# Substitutions in a minibinder against a DUF3887 protein

The target is a DUF3887 domain-containing protein from Planktothricoides.

Target sequence: MKTSISLCLFGSLVFGTAIPAYAQAYSDVAYPEILAQSQTSEAIAQELIRLMAEGDFETAATKYDAEQKVTAENLEAEWSKFIQQNGDFKQQVEIRENLGNAVVITCEFEKQTIDLIVVLNEANEVISLNLPEN

Starting binder sequence: QKITKQYYDKKTGRNYAVDENGNVVFSADKKGEKLFQYNSDGTLKATISMEPEKLKRLFLIMYEIYRERQ

The predicted pose of the binder on its target:
């Protein structure tokens, strides 16, 4: 059993055996926490878009930095105008780009596919949802 | 706000993205550390702070997205 080098360095097949205790001991210091932190901006952006698409503008507004003074009414008006132009929301297709505090998400609408941009402050509060208009 | 061009202004040292009427839609500061977004009435909508390399990438992505919206 002379494959320990690959196990230590790369998280290779040998390194990554799926025993919970083994994975816990190896990664419990940081792995679950690192994974959650590396996906935090993506999760927040995806949740915001989901809330908008579900019409839960009250909850969506709570995700914003309070200094932005965004209201549910503002979000509803902006989203309704965007939907009138592009048809109903269908799905999030993929994360096109993650710049850390800015996440670009490709979304499918009835009439076309459009990239939306969510920007966060350092506290992971929303400061901008960009709905590119015609 | 149909974006029609992006340009660098030597006097201010800043990059701008403008609509067909020449109104600024978004711009970067001189250091390339802040991106300013504007409403159609010219008021400030948001200020985004990022590392210069990431901000340049965001600027170009926004420019591409807004231009393709026909």
């Amino acid at each position: 059993m002379k494959t320990s080098i690959s196990l230590c360095l790369f998280g290779s097949l040998v390194f990554g055996t799926a025993i919970p205790a083994y994975a816990q001991a190896y990664s419990d210091v940081a792995y679950p926490e690192i994974l959650a932190q590396s996906q935090t901006s993506e999760a927040i952006a995806q949740e915001l878009i989901r809330l908008m698409a579900e019409g839960d503008f009250e909850t969506a507004a709570t995700k914003y930095d309070a200094e932005q003074k965004v209201t549910a009414e503002n979000l509803e008006a902006e989203w309704s105008k965007f939907i009138q132009q592009n048809g109903d929301f269908k799905q999030q297709v993929e994360i096109r780009e993650n710049l850390g505090n800015a996440v670009v998400i490709t979304c499918e609408f009835e009439k076309q596919t459009i990239d939306l941009i969510v920007v966060l402050n350092e506290a992971n509060e929303v400061i901008s949802l960009n709905l590119p208009e015609n | 706000q149909k974006i029609t061009k992006q340009y660098y202004d030597k006097k201010t040292g800043r990059n701008y993205a403008v609509d067909e009427n020449g109104n600024v839609v978004f711009s970067a500061d001189k250091k390339g550390e802040k991106l300013f977004q504007y409403n159609s009435d010219g008021t400030l909508k948001a200020t985004i702070s990022m590392e210069p390399e990431k901000l340049k990438r965001l600027f170009l992505i926004m420019y591409e997205i807004y231009r393709e919206r026909q």

All structures and binding effects described here are predicted by computation; none is measured in a laboratory.

## The helix face

With M62R, the binder likely ranks far below the starting design, which serves as the reference until a mutant improves on it. Met62, in the binder's helix, rests against target Ile117, whereas the mutant cannot be placed reliably on the target. A plausible cause is the cost of putting a charged group, which prefers water, against a hydrophobic side chain. Met62 stays.

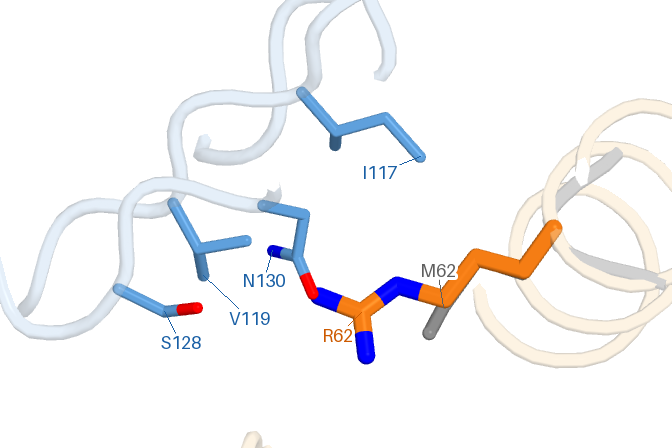
M62R laid onto the reference pose, with the old side chain in gray, the new one in orange, and target Ile117, Val119, Ser128 and Asn130 in blue. These views use one predicted model apiece and draw its polar contacts as dashes; some don't hold up in repeat predictions, and the text doesn't count them.

Note on E64P: predicted binding goes down sharply. Binder Glu64 forms a salt bridge with target Arg96, and the mutant has no dependable bound arrangement. Proline removes the negative charge and also lacks the backbone NH that a helix uses for hydrogen bonding, so either effect could be responsible. Glu64 stays.

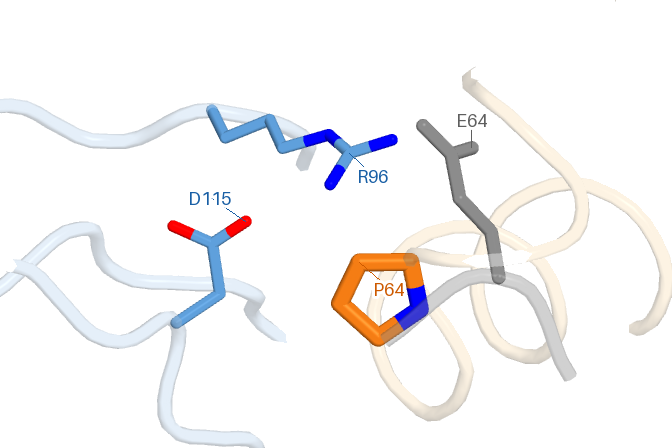
E64P laid onto the reference pose, beside target Arg96 and Asp115.

## The chain ends and the patch around target Pro132

Once Q1L is in place, the binder is expected to hold the target about as before. Gln1, at the binder's N terminus, only grazes target Asn134. The pose shifts, but Leu1 is just as peripheral, brushing target Glu133 and Asn134. These polar neighbors probably offer leucine little to bury itself against, and the substitution is not carried forward.

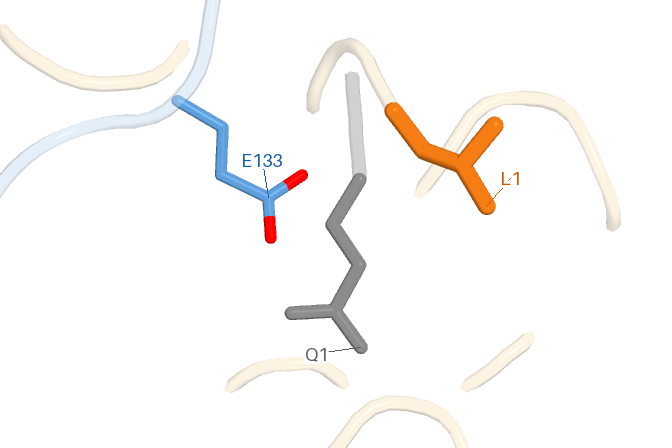
Q1L near target Glu133, with the old binder laid onto the new pose.

The R69H mutant — no real gain or loss in predicted binding. Arg69, in the loop after the binder's helix, hydrogen-bonds to target Asn86, Gln112, Asn134 and the backbone of Pro132, and lies against Ile114 and Pro132. His69 keeps only the Ile114 contact. That polar network apparently adds little, perhaps because water can satisfy the same groups. The reference is unchanged.

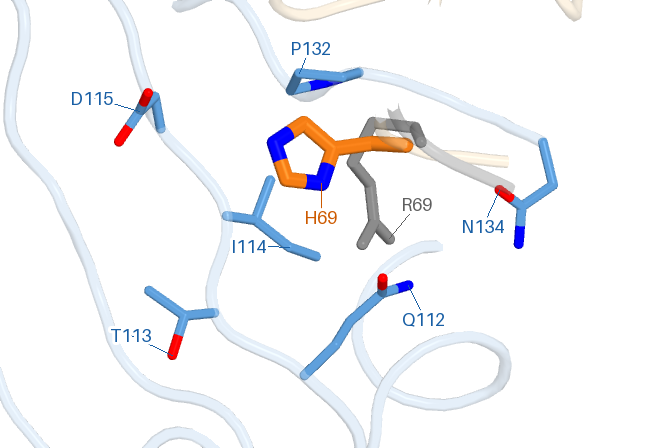
R69H among target Gln112, Ile114, Pro132 and Asn134, with the old binder laid onto the new pose.

As long as I65V is included, the binder is predicted to outbind the reference. Ile65, in the binder's helix, contacts target Asp115, Ile117 and Pro132, while Val65, one carbon smaller, keeps Asp115 and Pro132. The pose shifts, and binder Arg57 comes near the like charge of target Arg96. Neither contact change obviously explains a gain, though a smaller side chain may let the helix seat more comfortably. This mutant becomes the reference.

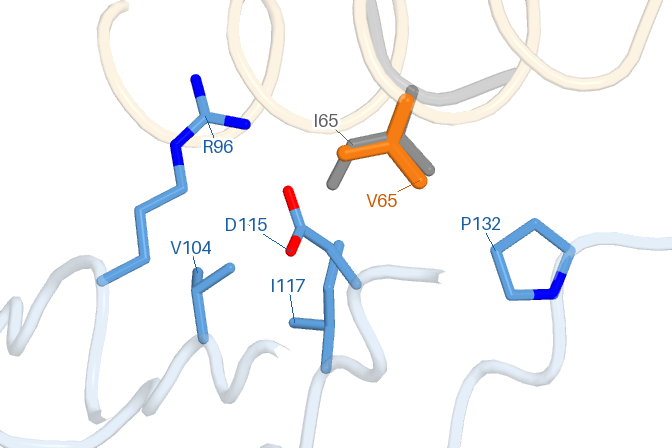
I65V with target Val104, Asp115, Ile117 and Pro132.

With V65R, predicted binding weakens greatly. Binder Val65 fits against target Asp115 and Pro132, but the arginine mutant finds no convincing position on the target. Although Asp115 could in principle pair with arginine, the results for isoleucine, valine and arginine together suggest a tight space suited to a compact nonpolar group. Val65 stays.

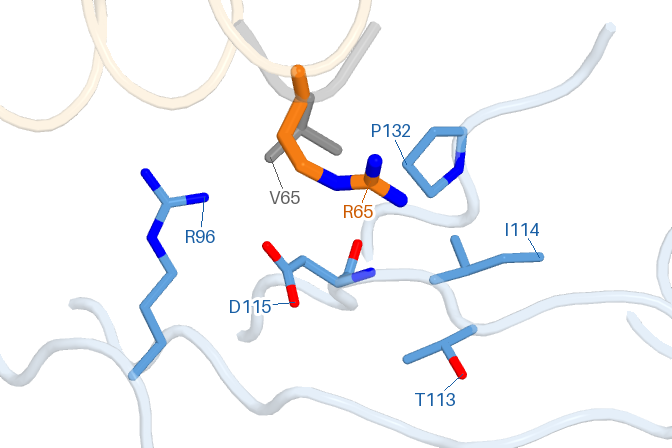
V65R laid onto the reference pose, near target Arg96, Asp115 and Pro132.

With I3V+S27E+L60E+R69P, the design likely ranks above the reference as a binder. Binder positions 3 (a loop), 27 (the third strand) and 60 (the helix) make no lasting target contact before or after. Pro69 gives up the hydrogen bonds and packing of Arg69 and merely skims target Gln112, and the pose shifts. As with R69H, the arginine network looks dispensable, but the contacts do not explain the gain and no single substitution can take the credit. All four enter the reference.

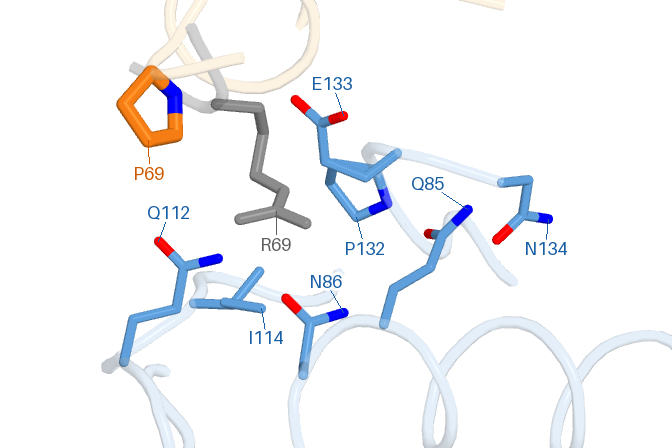
R69P with target Asn86, Gln112, Ile114, Pro132 and Asn134.

## The strands and the patch around target Leu99

Note on K45N: modelled binding drops steeply. Lys45, on the binder's fifth strand, forms a salt bridge with target Glu78 in the starting design, but in the current reference it has only glancing contact with target Gln68, Glu78 and Leu129. Asn45 just reaches Gln68. Such faint contacts do not account for so large a loss, although lysine's charge or reach may matter. Lys45 is retained.

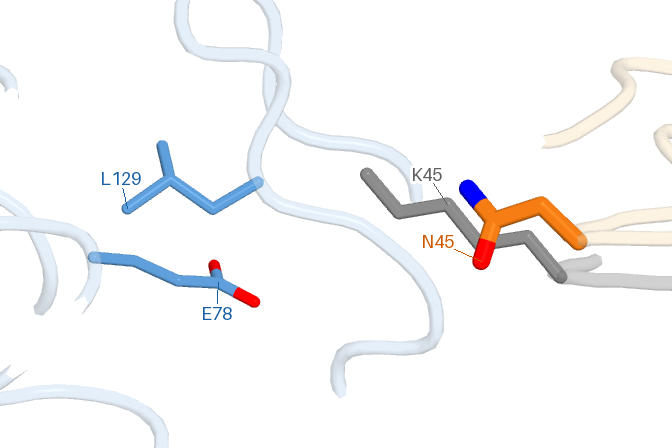
K45N with target Glu78 and Leu129.

Once Q37G+S49A+M50Q+E64N is introduced, the binder is predicted to hold the target far more loosely. In the reference, binder Gln37 on the fourth strand hydrogen-bonds to target Ser128 and Asn130, and binder Ser49 on the fifth makes a backbone hydrogen bond to target Asn101. The binder's loop residue Met50 covers target Leu99, Asn101 and Ala102, and its Glu64 pairs with target Arg96.

No trustworthy complex emerges for the mutant. Glycine may loosen the strand, glutamine is more polar than methionine, and asparagine cannot form a salt bridge, but these effects cannot be separated. None of the four is kept.

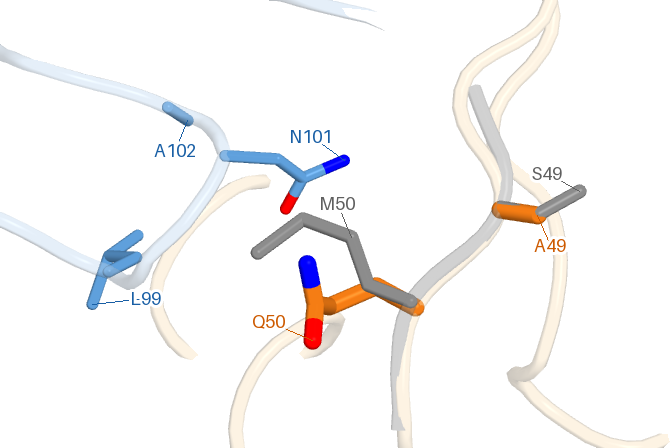
M50Q and S49A laid onto the reference pose, with target Leu99, Asn101 and Ala102.

The R57T mutant — one to drop; it is predicted to bind much worse. Arg57, in the binder's helix, lies along target Glu97 and Leu99 and forms a salt bridge with Glu97. Thr57 keeps only Leu99, and binder Lys54 loses its own contact with that leucine. Arginine's long stem and charged tip seem to be worth more than any repulsion from nearby target Arg96.

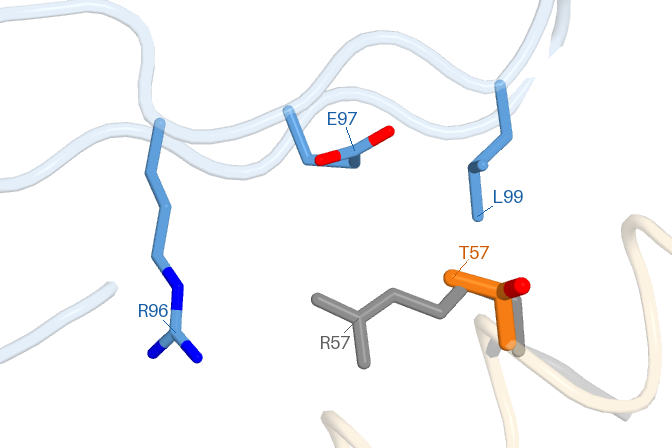
R57T with target Arg96, Glu97 and Leu99.

As long as I48M is included, the binder is expected to underperform the reference. Both side chains reach target Val119 from the binder's fifth strand, but in the mutant, binder Met50 comes away from target Leu99. Isoleucine branches close to the backbone and favors strands, so it may hold this segment in place better than flexible methionine does. Ile48 stays.

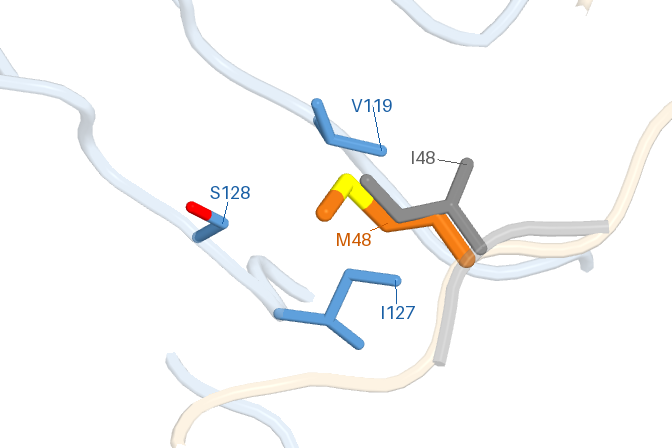
I48M with target Val119, Ile127 and Ser128.

## The binder's loops and the end of its helix

With E33K, predicted binding holds steady. Position 33 lies in a binder loop, and neither glutamate nor lysine engages the target consistently, which is probably why even a charge reversal makes little difference. The reference keeps Glu33.

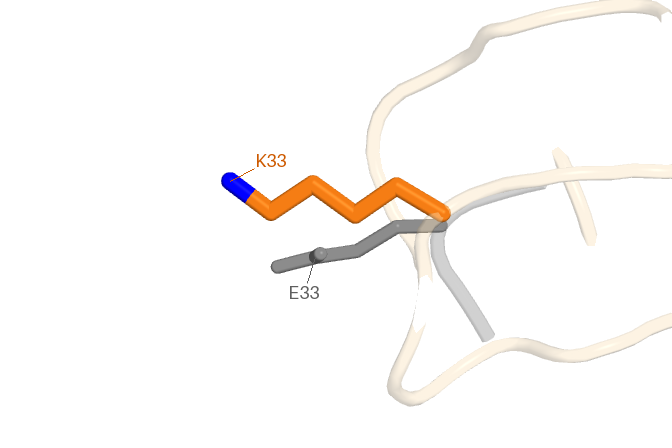
E33K, with no target residue close enough to be drawn.

With Y66W, the binder likely ranks far below the reference. Tyr66, in the binder's helix, leans on target Asn130 and hydrogen-bonds to it. Trp66 touches both Asn130 and Pro132 of the target but lacks the hydrogen bond. The missing hydroxyl or the bulkier ring may be at fault; in either case, broader contact does not compensate. Tyr66 stays.

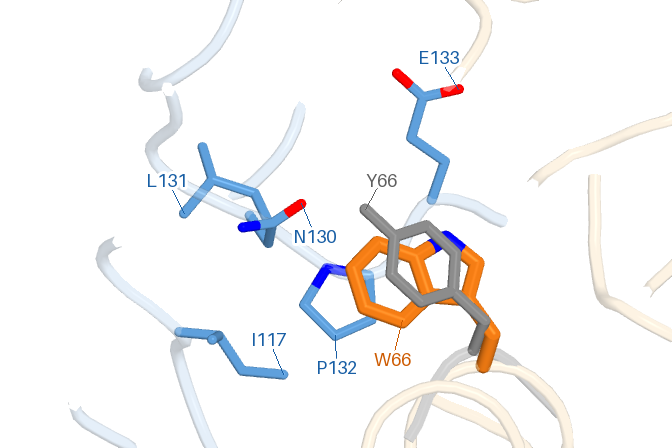
Y66W with target Ile117, Asn130 and Pro132.

Note on Q70N: computed binding stays put. The binder's C-terminal Gln70 hardly reaches target Glu133, while the shorter Asn70 settles against target Gln112. Exchanging one amide for another at a presumably mobile chain end seems to matter little, and the substitution is set aside.

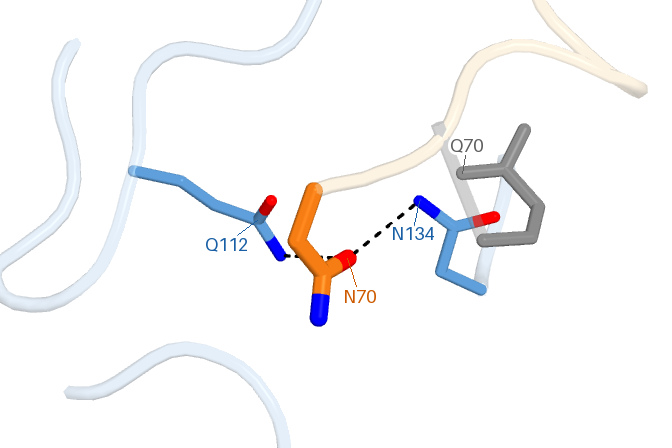
Q70N near target Gln112 and Asn134, with the old binder laid onto the new pose.

Once V24P is in place, the binder is predicted to grip the target more tightly. Neither residue at this binder loop position has a persistent target contact, yet the pose shifts. Binder Phe26 now meets target Ser128, and binder Gln37 and Lys45 both hydrogen-bond to target Gln68. In exchange, Gln37 releases target Ser128 and Asn130, and binder Ile48 leaves target Val119. Proline restricts the backbone, so it may act by shaping the loop and changing how the strands approach the target. This mutant becomes the reference.

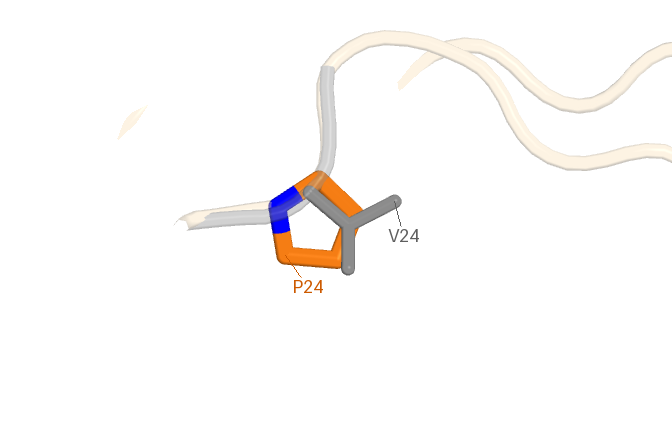
V24P with the old binder laid onto the new pose and no target residue near enough to show.

## Around target Asn101 and Ala102

The F26E+I48M+R57Y+L58F mutant — one to discard; its predicted binding is far worse. In the reference, binder Phe26 on the third strand rests on target Ser128, and binder Ile48 contacts target Asn101, Asn121 and Ile127. In the binder's helix, Arg57 pairs with target Glu97, and Leu58 sits against target Leu99 and Ala102.

The mutant has no well-defined placement on the target. It replaces an aromatic ring with a charge, removes a salt bridge partner and adds bulk at position 58. I48M and another replacement of Arg57 each fare poorly alone in an earlier reference, but the blame here cannot be apportioned.

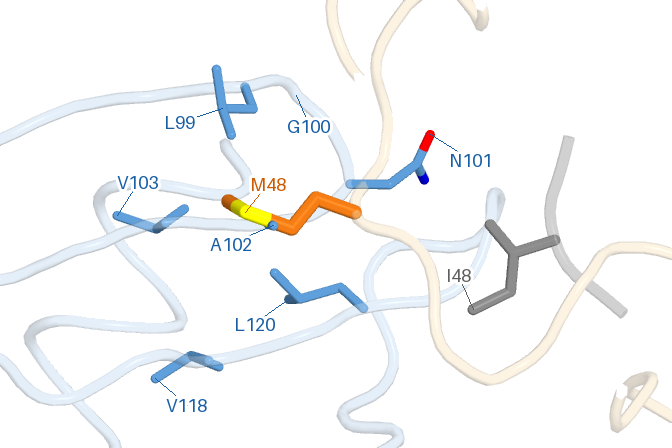
I48M from the combined mutant laid onto the reference pose, near target Leu99, Asn101, Ala102 and Leu120.

As long as M50F is included, the binder is expected to outbind the reference. In the current pose, the binder's loop residue Met50 touches only target Asn101, whereas Phe50 spans Asn101 and Ala102. Binder Ser49 regains its backbone hydrogen bond to Asn101, while binder Lys45 loses its hydrogen bond to target Gln68. A flat, rigid ring may cover this surface better and steady the adjoining strand. M50F joins the reference.

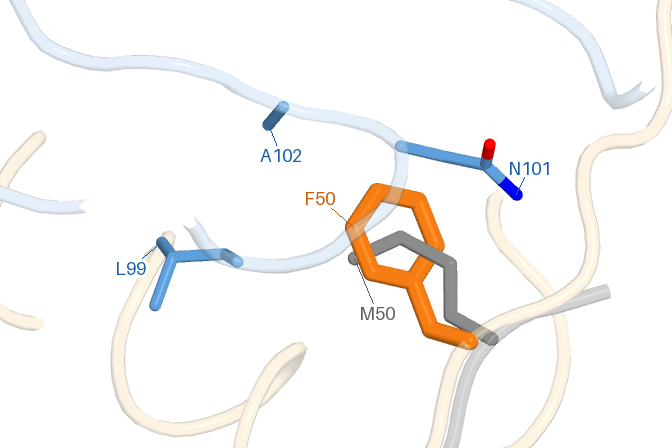
M50F with target Leu99, Asn101 and Ala102.

With L58Y, modelled binding weakens severely. Binder Leu58 nestles against target Leu99 and Ala102, while Tyr58 keeps Ala102 but trades Leu99 for Val119. Binder Phe26 gains contact with target Ile127, but binder Lys45 leaves target Gln68, and binder Ser49 loses its backbone bond to target Asn101. The longer, hydroxyl-bearing ring probably fits this nonpolar spot poorly and disturbs the strand contacts. Leu58 stays.

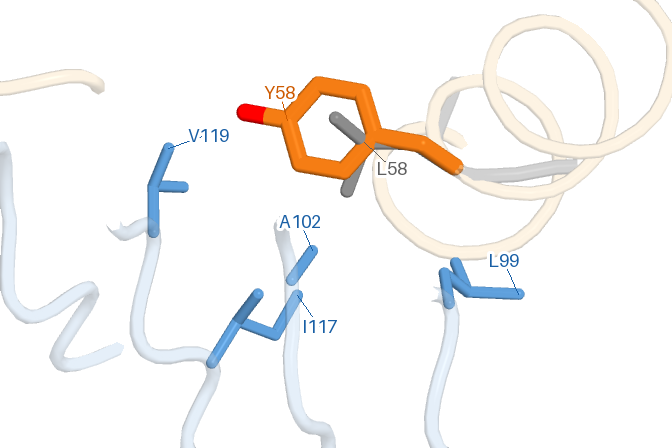
L58Y with target Leu99, Ala102, Ile117 and Val119, with the old binder laid onto the new pose.

## The whole interface

The best design overall carries I3V+V24P+S27E+M50F+L60E+I65V+R69P. It is predicted to bind far better than the starting design, and its interface is modelled with confidence.

Final binder sequence: QKVTKQYYDKKTGRNYAVDENGNPVFEADKKGEKLFQYNSDGTLKATISFEPEKLKRLFEIMYEVYREPQ

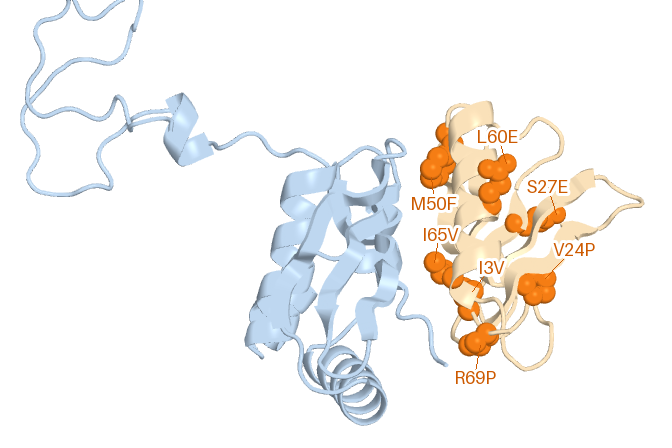
The final complex, with the target in pale blue, the binder in pale orange and the side chains that differ from the start as orange spheres.

The predictions favor a binder helix with closely sized hydrophobic side chains: Leu58 against target Leu99 and Ala102, and compact Val65 with Tyr66 against target Pro132. Binder Ile61 contacts target Glu97 and Val104, and binder Lys54 contacts target Leu99, though neither is tested by substitution. Alongside these, the favored designs keep complementary charges, with binder Arg57 facing target Glu97 and binder Glu64 facing target Arg96. Binder Lys2 adds an untested salt bridge to target Glu133.

Along the binder's strands and loops, the predictions favor branched Ile48 against target Asn101 and Ile127, aromatic Phe50 over target Asn101 and Ala102, and lysine at position 45 near target Gln68. In the final model, binder Ser49 makes backbone hydrogen bonds to target Asn101 and Glu122, binder Gln37 bonds to target Gln68, and binder Phe26 covers target Ser128. Proline at binder position 24 helps without a steady contact of its own.

The predictions argue against arginine at binder positions 62 and 65, proline within the helix at 64, bulkier aromatic side chains at 58 and 66, methionine at 48, and short neutral replacements for Lys45 or Arg57. The binder's terminal residues and position 33 appear tolerant of the substitutions tried, and the hydrogen bonds of Arg69 need not be preserved.